# A nanobody against the helical face of a Pseudomonas DUF3077 protein

The target, a DUF3077 domain-containing protein from Pseudomonas: MNTVESIADDGIEHARYCTEQARWLNALGTSICDALVGGKASPDIRADRAKELASLICYLAHNLIHYSESRASEMEKELAAL

The starting binder, a nanobody (VHH): ELQLVESGGGLVQAGGSLTVSCAASGRGFSKSSLAWSRQAPGKERELVAGITASGITNYADTVKGRFTISRDNAKNTLYLQMNSLKPEDTAMYYCAAILYDDDSPYGFNDYWGQGTQVTVSG

Predicted complex (target, then binder):
Amino acid sequence: MNTVESIADDGIEHARYCTEQARWLNALGTSICDALVGGKASPDIRADRAKELASLICYLAHNLIHYSESRASEMEKELAAL
Amino acid sequence: ELQLVESGGGLVQAGGSLTVSCAASGRGFSKSSLAWSRQAPGKERELVAGITASGITNYADTVKGRFTISRDNAKNTLYLQMNSLKPEDTAMYYCAAILYDDDSPYGFNDYWGQGTQVTVSG
Repeated sequence: MNTVESIADDGIEHARYCTEQARWLNALGTSICDALVGGKASPDIRADRAKELASLICYLAHNLIHYSESRASEMEKELAAL
Repeated sequence: ELQLVESGGGLVQAGGSLTVSCAASGRGFSKSSLAWSRQAPGKERELVAGITASGITNYADTVKGRFTISRDNAKNTLYLQMNSLKPEDTAMYYCAAILYDDDSPYGFNDYWGQGTQVTVSG
């Protein structure tokens, strides 16, 4: 059932998924920079907005770590079974 | 600390609209960042939309212009308005609440719902 080609295709799909997660991290990081760069809001309010955005970054990163570790484990099992 | 329950999923035809909701109980909703994620069969769970405590929103490119995330802190409820639905939007939709926590190894604690199924036919 599984072939080296099918396992490689799964790895390519996972790499593209990681790219999309990285685009989210970049967008959220840019939003933090924007929140900290002045405007009418007080420094305390801007710091709170940056903390809120950082928590979304940590959430995304946490999910990416767990999912990537799980995917790596599954691909190792599939390769061992060939 | 927070308990989250999604609702509003169902079957809808392509091009249609649907709103999913996430009701929270417990403490911390108004100070949390909130997110909708989705997982289709055989696919990775992906972040769809996020909204901060102060109302800053972000969207996945695949849903921009079609989906709107919103929150009602008085009702402790998170919403996702989904318009112009496509079969590719078929997935289990999960809400999450994310709170900053200095004591956490990741700097946050997260709370999840059980999901609500959205199926787009056509």

The site lay along the target's helices. The binder's CDR1 and CDR2 loops gathered around target Glu52, with CDR2 extending to Trp24 and Leu28, while CDR3 covered target Cys58, Tyr59 and His62. The binder's framework also took part, reaching as far as target Tyr17 and Tyr67. Residues are numbered sequentially along each chain, without an antibody numbering scheme.

All structures and binding outcomes here were computed predictions, untested by experiment. Each candidate made one swap in the current lead, meaning the best design up to that point.

## The CDR1 and CDR2 side of the site

Set against the starting design, S33L in CDR1 was predicted to be worse. Binder Ser33 had hydrogen-bonded to target Ser55 and the backbone of Glu52 while resting against Leu56. With leucine, no reliable pose emerged. Leucine is larger and has no hydroxyl, so both crowding and lost hydrogen bonds were plausible causes.

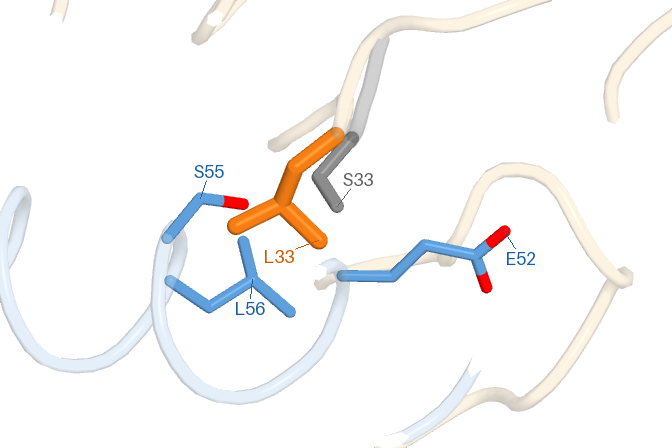
S33L laid onto the earlier design's pose, with the old side chain gray, the new one orange, and target Glu52, Ser55 and Leu56 blue. The close-ups each come from a single predicted structure, whose polar contacts are dashed; only those that persist from model to model count as bonds in the text.

For the Y59W candidate, predicted affinity stayed about level, and the swap was not kept. The binder's own Tyr59, in CDR2, had only grazed target Trp24, and tryptophan found no consistent contact. Enlarging a ring at the margin of the interface apparently offered little.

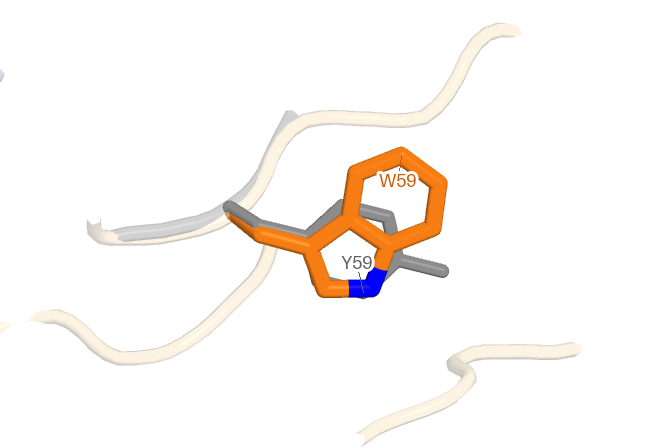
Y59W, with the old binder laid onto the new pose and no target residue near enough to draw.

S54G, also in CDR2, made the modelled binder less sticky toward the target. Binder Ser54 had held target Glu52 with hydrogen bonds from both its backbone and its side chain, whereas the glycine candidate could not be placed with confidence. Glycine removes the hydroxyl and frees the backbone, either of which might have loosened that hold.

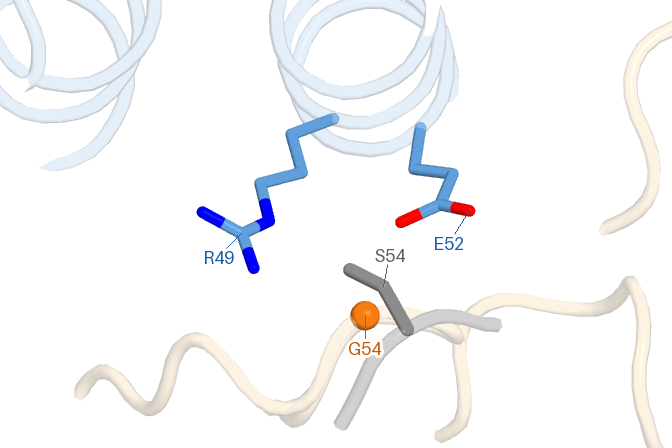
S54G beside target Arg49 and Glu52.

## CDR3 near target Tyr59

The predicted effect of D110F on binding was strongly favorable, and this candidate became the current lead. Binder Asp110 had scarcely reached target Tyr59, but phenylalanine lay against Cys58, Tyr59 and His62. An aromatic ring probably suited this patch of rings and sulfur better than a carboxylate, which is costly to remove from water.

Other contacts shifted too. Binder Tyr106 and Phe108 left target His62, and Phe108 also left Tyr59. Meanwhile, binder Ala35 met target Tyr59, and binder Gln39 gained packing and a hydrogen bond with target Tyr67.

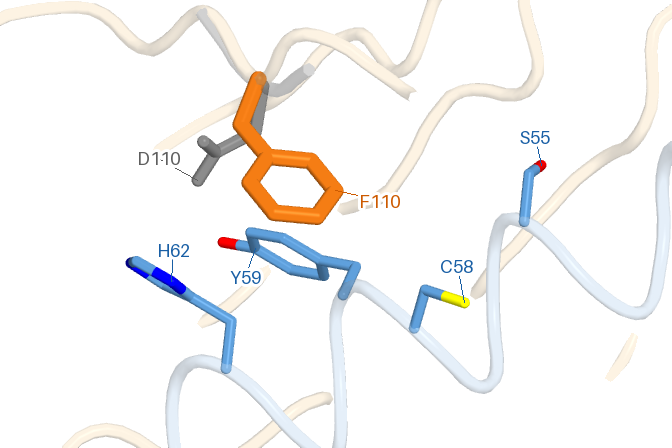
D110F with target Ser55, Cys58, Tyr59 and His62.

## CDR1 and CDR2 between target Glu52 and Trp24

The S33K candidate was expected to bind far worse than the current lead. Binder Ser33 had still been hydrogen-bonded to target Glu52 and Ser55, and lysine gave no dependable pose. A nearby glutamate does not guarantee a salt bridge: serine's partner had been the Glu52 backbone. As with leucine, the side chain was probably too large for the position.

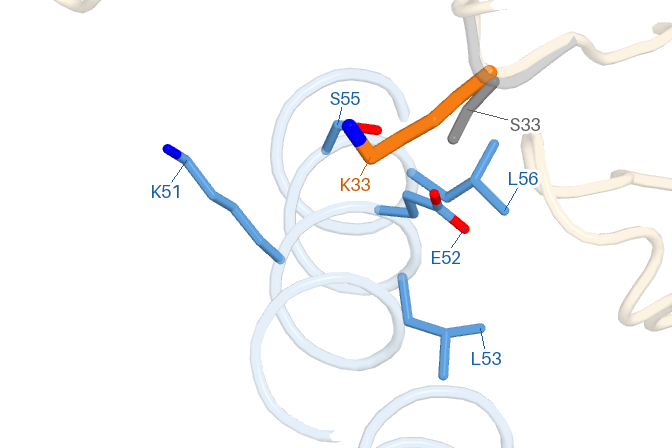
S33K laid onto the earlier design's pose, with target Lys51, Glu52, Leu53, Ser55 and Leu56.

Compared with the current lead, N58L in CDR2 was predicted to be better, and it was carried forward alongside D110F. Binder Asn58 had touched target Trp24 and Leu28 and hydrogen-bonded to Ser31. Leucine gave up that bond, kept both other contacts and added target Ala27, suggesting that this nonpolar patch rewarded a matching surface.

Elsewhere, binder Gln39 lost its packing against target Tyr67, and binder Asp61 no longer sat near the like-charged target Glu20.

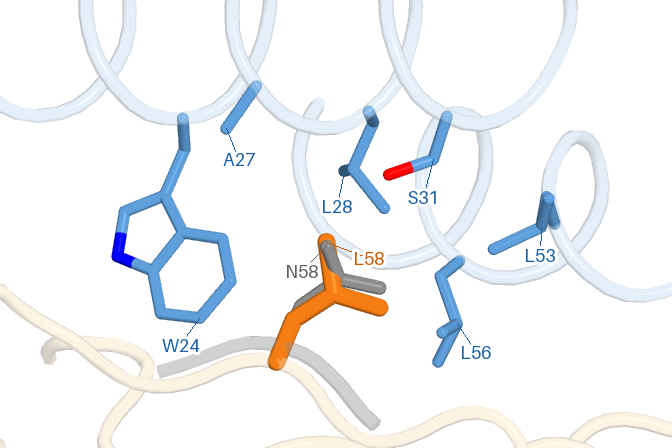
N58L among target Trp24, Ala27, Leu28, Ser31, Leu53 and Leu56.

With T52K, predicted affinity fell steeply. Binder Thr52, in CDR2, had nestled against target Glu52 and Leu53, and the lysine candidate had no trustworthy pose. A long, charged chain may not have fitted where compact threonine did, even beside an acidic partner.

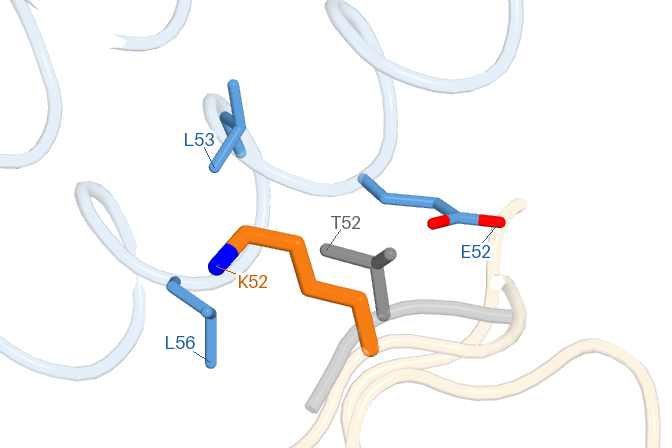
T52K near target Glu52, Leu53 and Leu56.

L34M in CDR1 left the modelled binder about as sticky as before and was not adopted. Leucine and methionine each only brushed target Leu56, so exchanging these nonpolar side chains probably changed little at the interface.

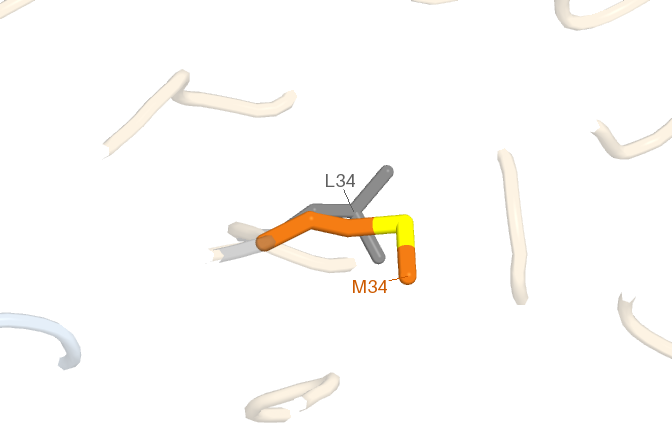
L34M, with no target residue close enough to be drawn.

The computed effect of L58D on binding was severely detrimental. Binder Leu58 had covered target Trp24, Ala27 and Leu28, but aspartate retained only Trp24. Binder Trp112 also lost contact with target His62. The likely cost was reduced packing combined with a charge placed against a nonpolar surface.

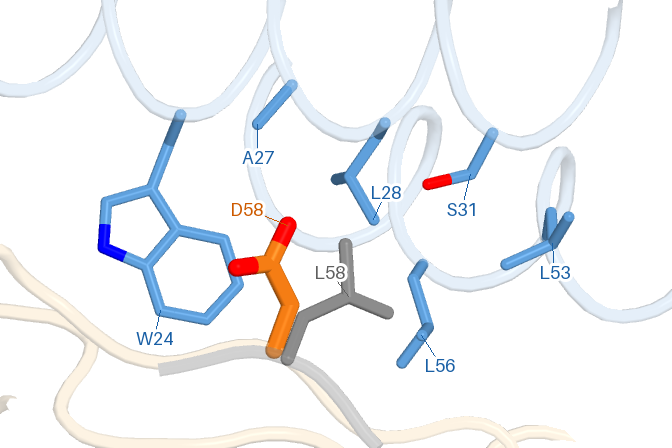
L58D with target Trp24, Ala27, Leu28, Ser31, Leu53 and Leu56.

The S54F candidate was predicted to bind much more weakly than the current lead. Phenylalanine touched target Asp48, Arg49 and Glu52 but lost both of serine's hydrogen bonds to Glu52. Together with the glycine result, this suggested that the small hydroxyl side chain mattered more than added surface.

Binder Ala53 exchanged its packing against target Glu52 for a backbone hydrogen bond, and binder Trp112 met target Tyr59. Farther away, binder Gln39 lost its bond to target Tyr67, and binder Glu44 its packing against target His14.

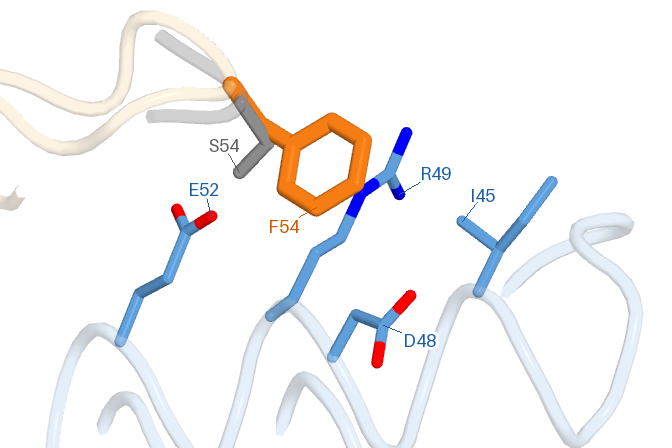
S54F beside target Ile45, Asp48, Arg49 and Glu52.

## The edge of CDR3

Set beside the current lead, Y100R was predicted to be roughly equivalent, so the lead stood. Binder Tyr100 had only skimmed target Lys51, and arginine made no lasting contact. Binder Trp112 lost its contact with target His62 at no evident cost. Position 100 seemed too peripheral to matter much.

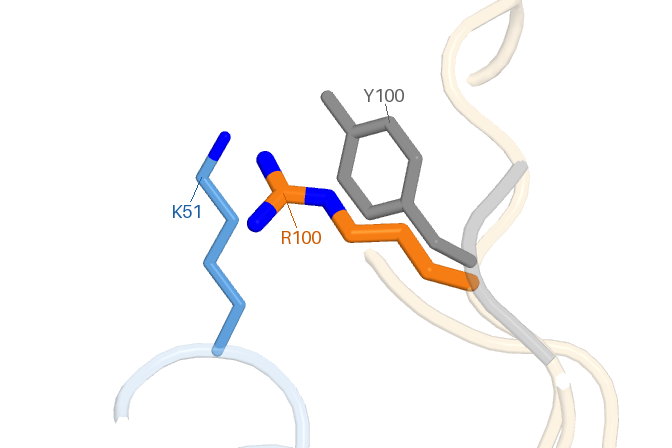
Y100R near target Lys51.

## The surface around target Trp24 and Leu28

For L58F, computed affinity dropped far below that of the current lead. Phenylalanine kept target Trp24 and Leu28, lost Ala27, and reached Ser31 and Leu53. However, binder Leu47 lost its backbone hydrogen bond to target Trp24, and binder Ile56 lost contact with target Leu53. The ring seemed to gain its reach at its neighbors' expense.

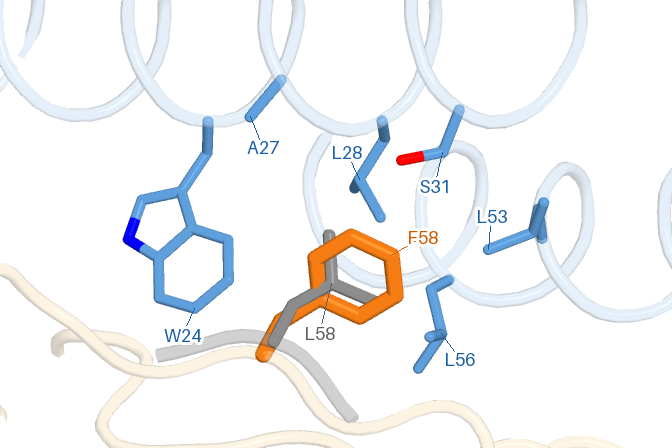
L58F among target Trp24, Ala27, Leu28, Ser31, Leu53 and Leu56.

G50E in CDR2 rendered the binder far less sticky in the prediction. Binder Gly50 had lain just within reach of target Leu56, and no convincing pose was found with glutamate. Glycine's sparse contacts may have concealed a tight space, with no room for a charged side chain beside the target's nonpolar residues.

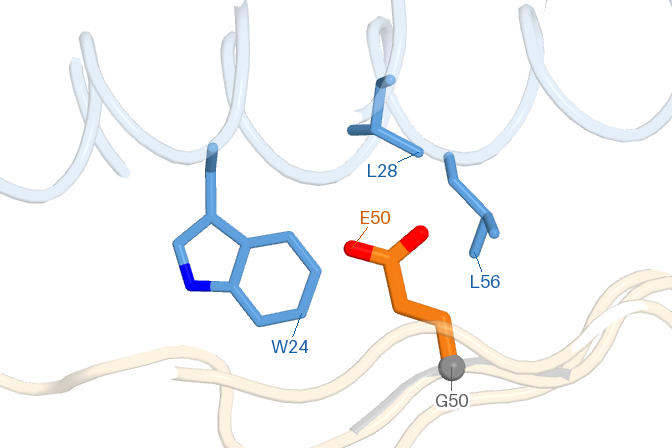
G50E laid onto the earlier design's pose, with target Trp24, Leu28 and Leu56.

## CDR3 and CDR2 across the helical face

The modelled effect of A96S on binding was unfavorable. Binder Ala96, in CDR3, had rested against target Tyr59. Serine kept that contact and added a hydrogen bond to it, while binder Trp112 also gained contact with the same tyrosine. These gains did not explain the outcome, although the cost of burying a hydroxyl was one possibility.

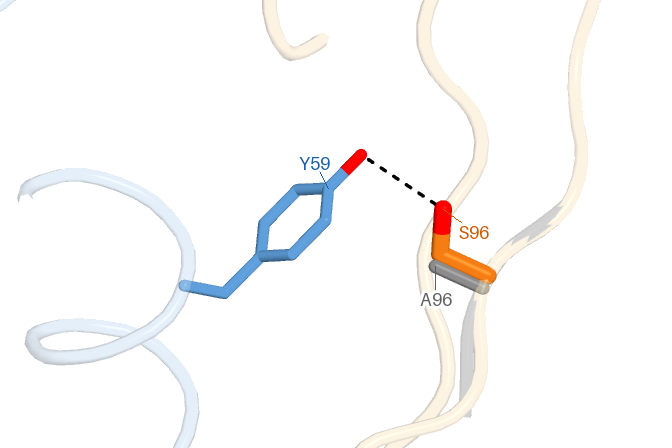
A96S beside target Tyr59.

The L58Y candidate was expected to bind far worse than the current lead. Like phenylalanine, tyrosine touched target Trp24, Leu28, Ser31 and Leu53 but lost Ala27, and binder Ile56 again parted from target Leu53. Neither a hydrogen bond to target Ser31 nor a new contact between binder Phe108 and target Ala54 compensated. Both aromatic rings were probably too bulky here.

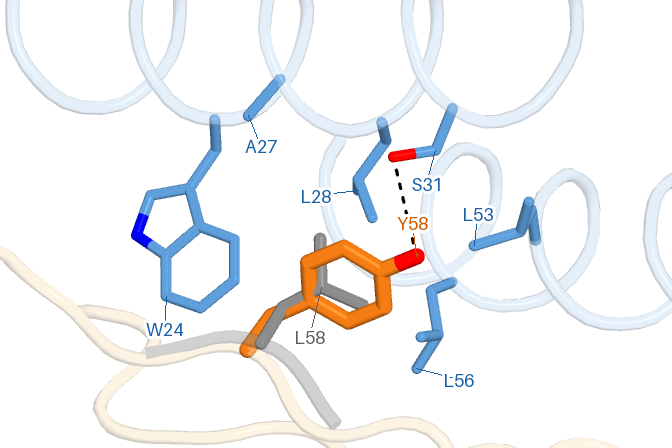
L58Y with target Trp24, Ala27, Leu28, Ser31, Leu53 and Leu56.

Against the current lead, I98V in CDR3 was predicted to be about equal and was not retained. Both side chains lay against target Ser55 and Tyr59. Valine is one carbon smaller but similarly branched, which apparently preserved the useful packing.

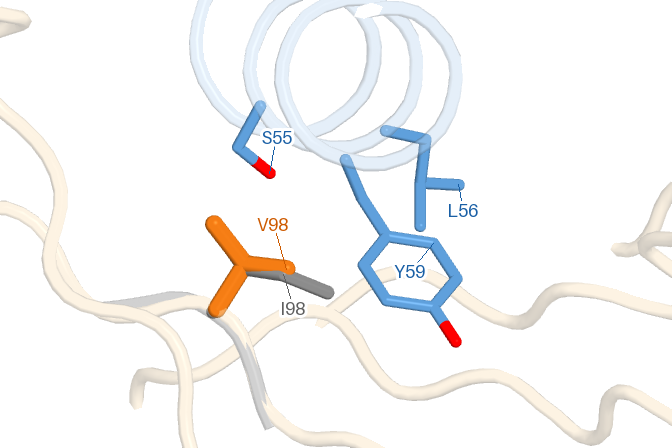
I98V near target Ser55, Leu56 and Tyr59.

With I56W in CDR2, predicted affinity fell. Binder Ile56 had contacted target Arg49 and Leu53, whereas tryptophan left Arg49 and spread over target Ser31, Asp34, Ala35 and Leu53. Binder Thr52 gained a hydrogen bond to target Glu52, but binder Leu58 lost target Ala27. The large ring may have disturbed the neighboring fit.

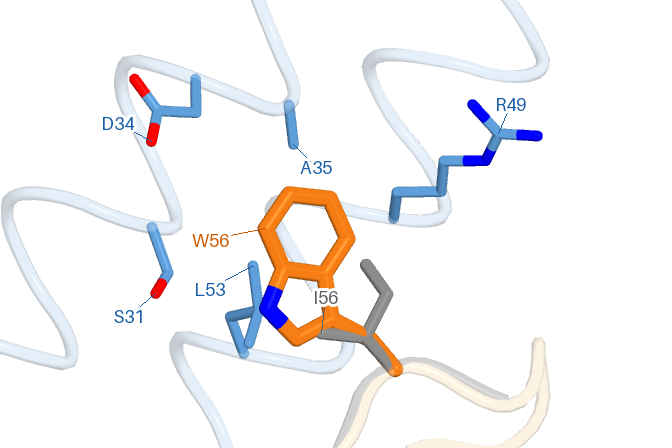
I56W with target Ser31, Asp34, Ala35, Arg49 and Leu53.

## The whole interface

The best design overall carried N58L/D110F. It was predicted to bind far better than the starting nanobody, and its interface was modelled with confidence.

The final sequence: ELQLVESGGGLVQAGGSLTVSCAASGRGFSKSSLAWSRQAPGKERELVAGITASGITLYADTVKGRFTISRDNAKNTLYLQMNSLKPEDTAMYYCAAILYDDDSPYGFNFYWGQGTQVTVSG

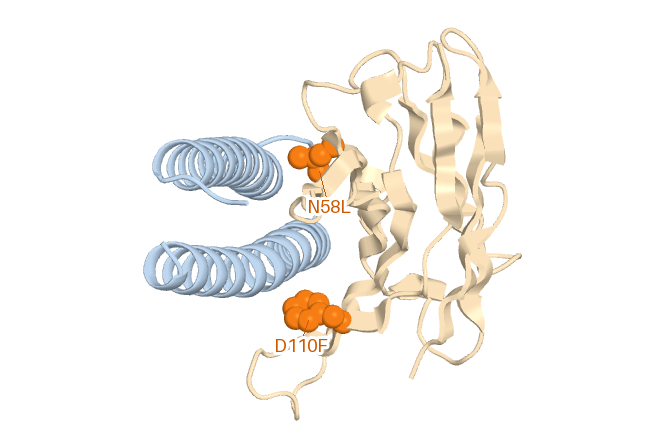
The whole final complex, with the target pale blue, the binder pale orange and the N58L/D110F side chains as orange spheres.

The predictions favored nonpolar side chains sized to two different patches. One was an aromatic ring at binder position 110, against target Cys58, Tyr59 and His62. The other was leucine at binder position 58, against target Trp24, Ala27 and Leu28. Beside target Tyr59, they preferred alanine to serine at binder position 96 and accepted isoleucine or valine at 98.

Around target Glu52 and Leu56, they favored keeping the binder's small residues: Ser33 and Ser54 with their hydrogen bonds, compact Thr52, and Gly50. Binder framework residues Gln39, Glu44, Arg45 and Leu47 also formed part of the modelled interface, including a salt bridge from Glu44 to target Arg71, but no swap tested them.

The swaps at marginal binder positions 34, 59 and 100 made little predicted difference. The changes to avoid, according to the predictions, were charged side chains at binder positions 33, 50, 52 and 58, large rings at 54, 56 and 58, and loss of the serine at 33 or 54.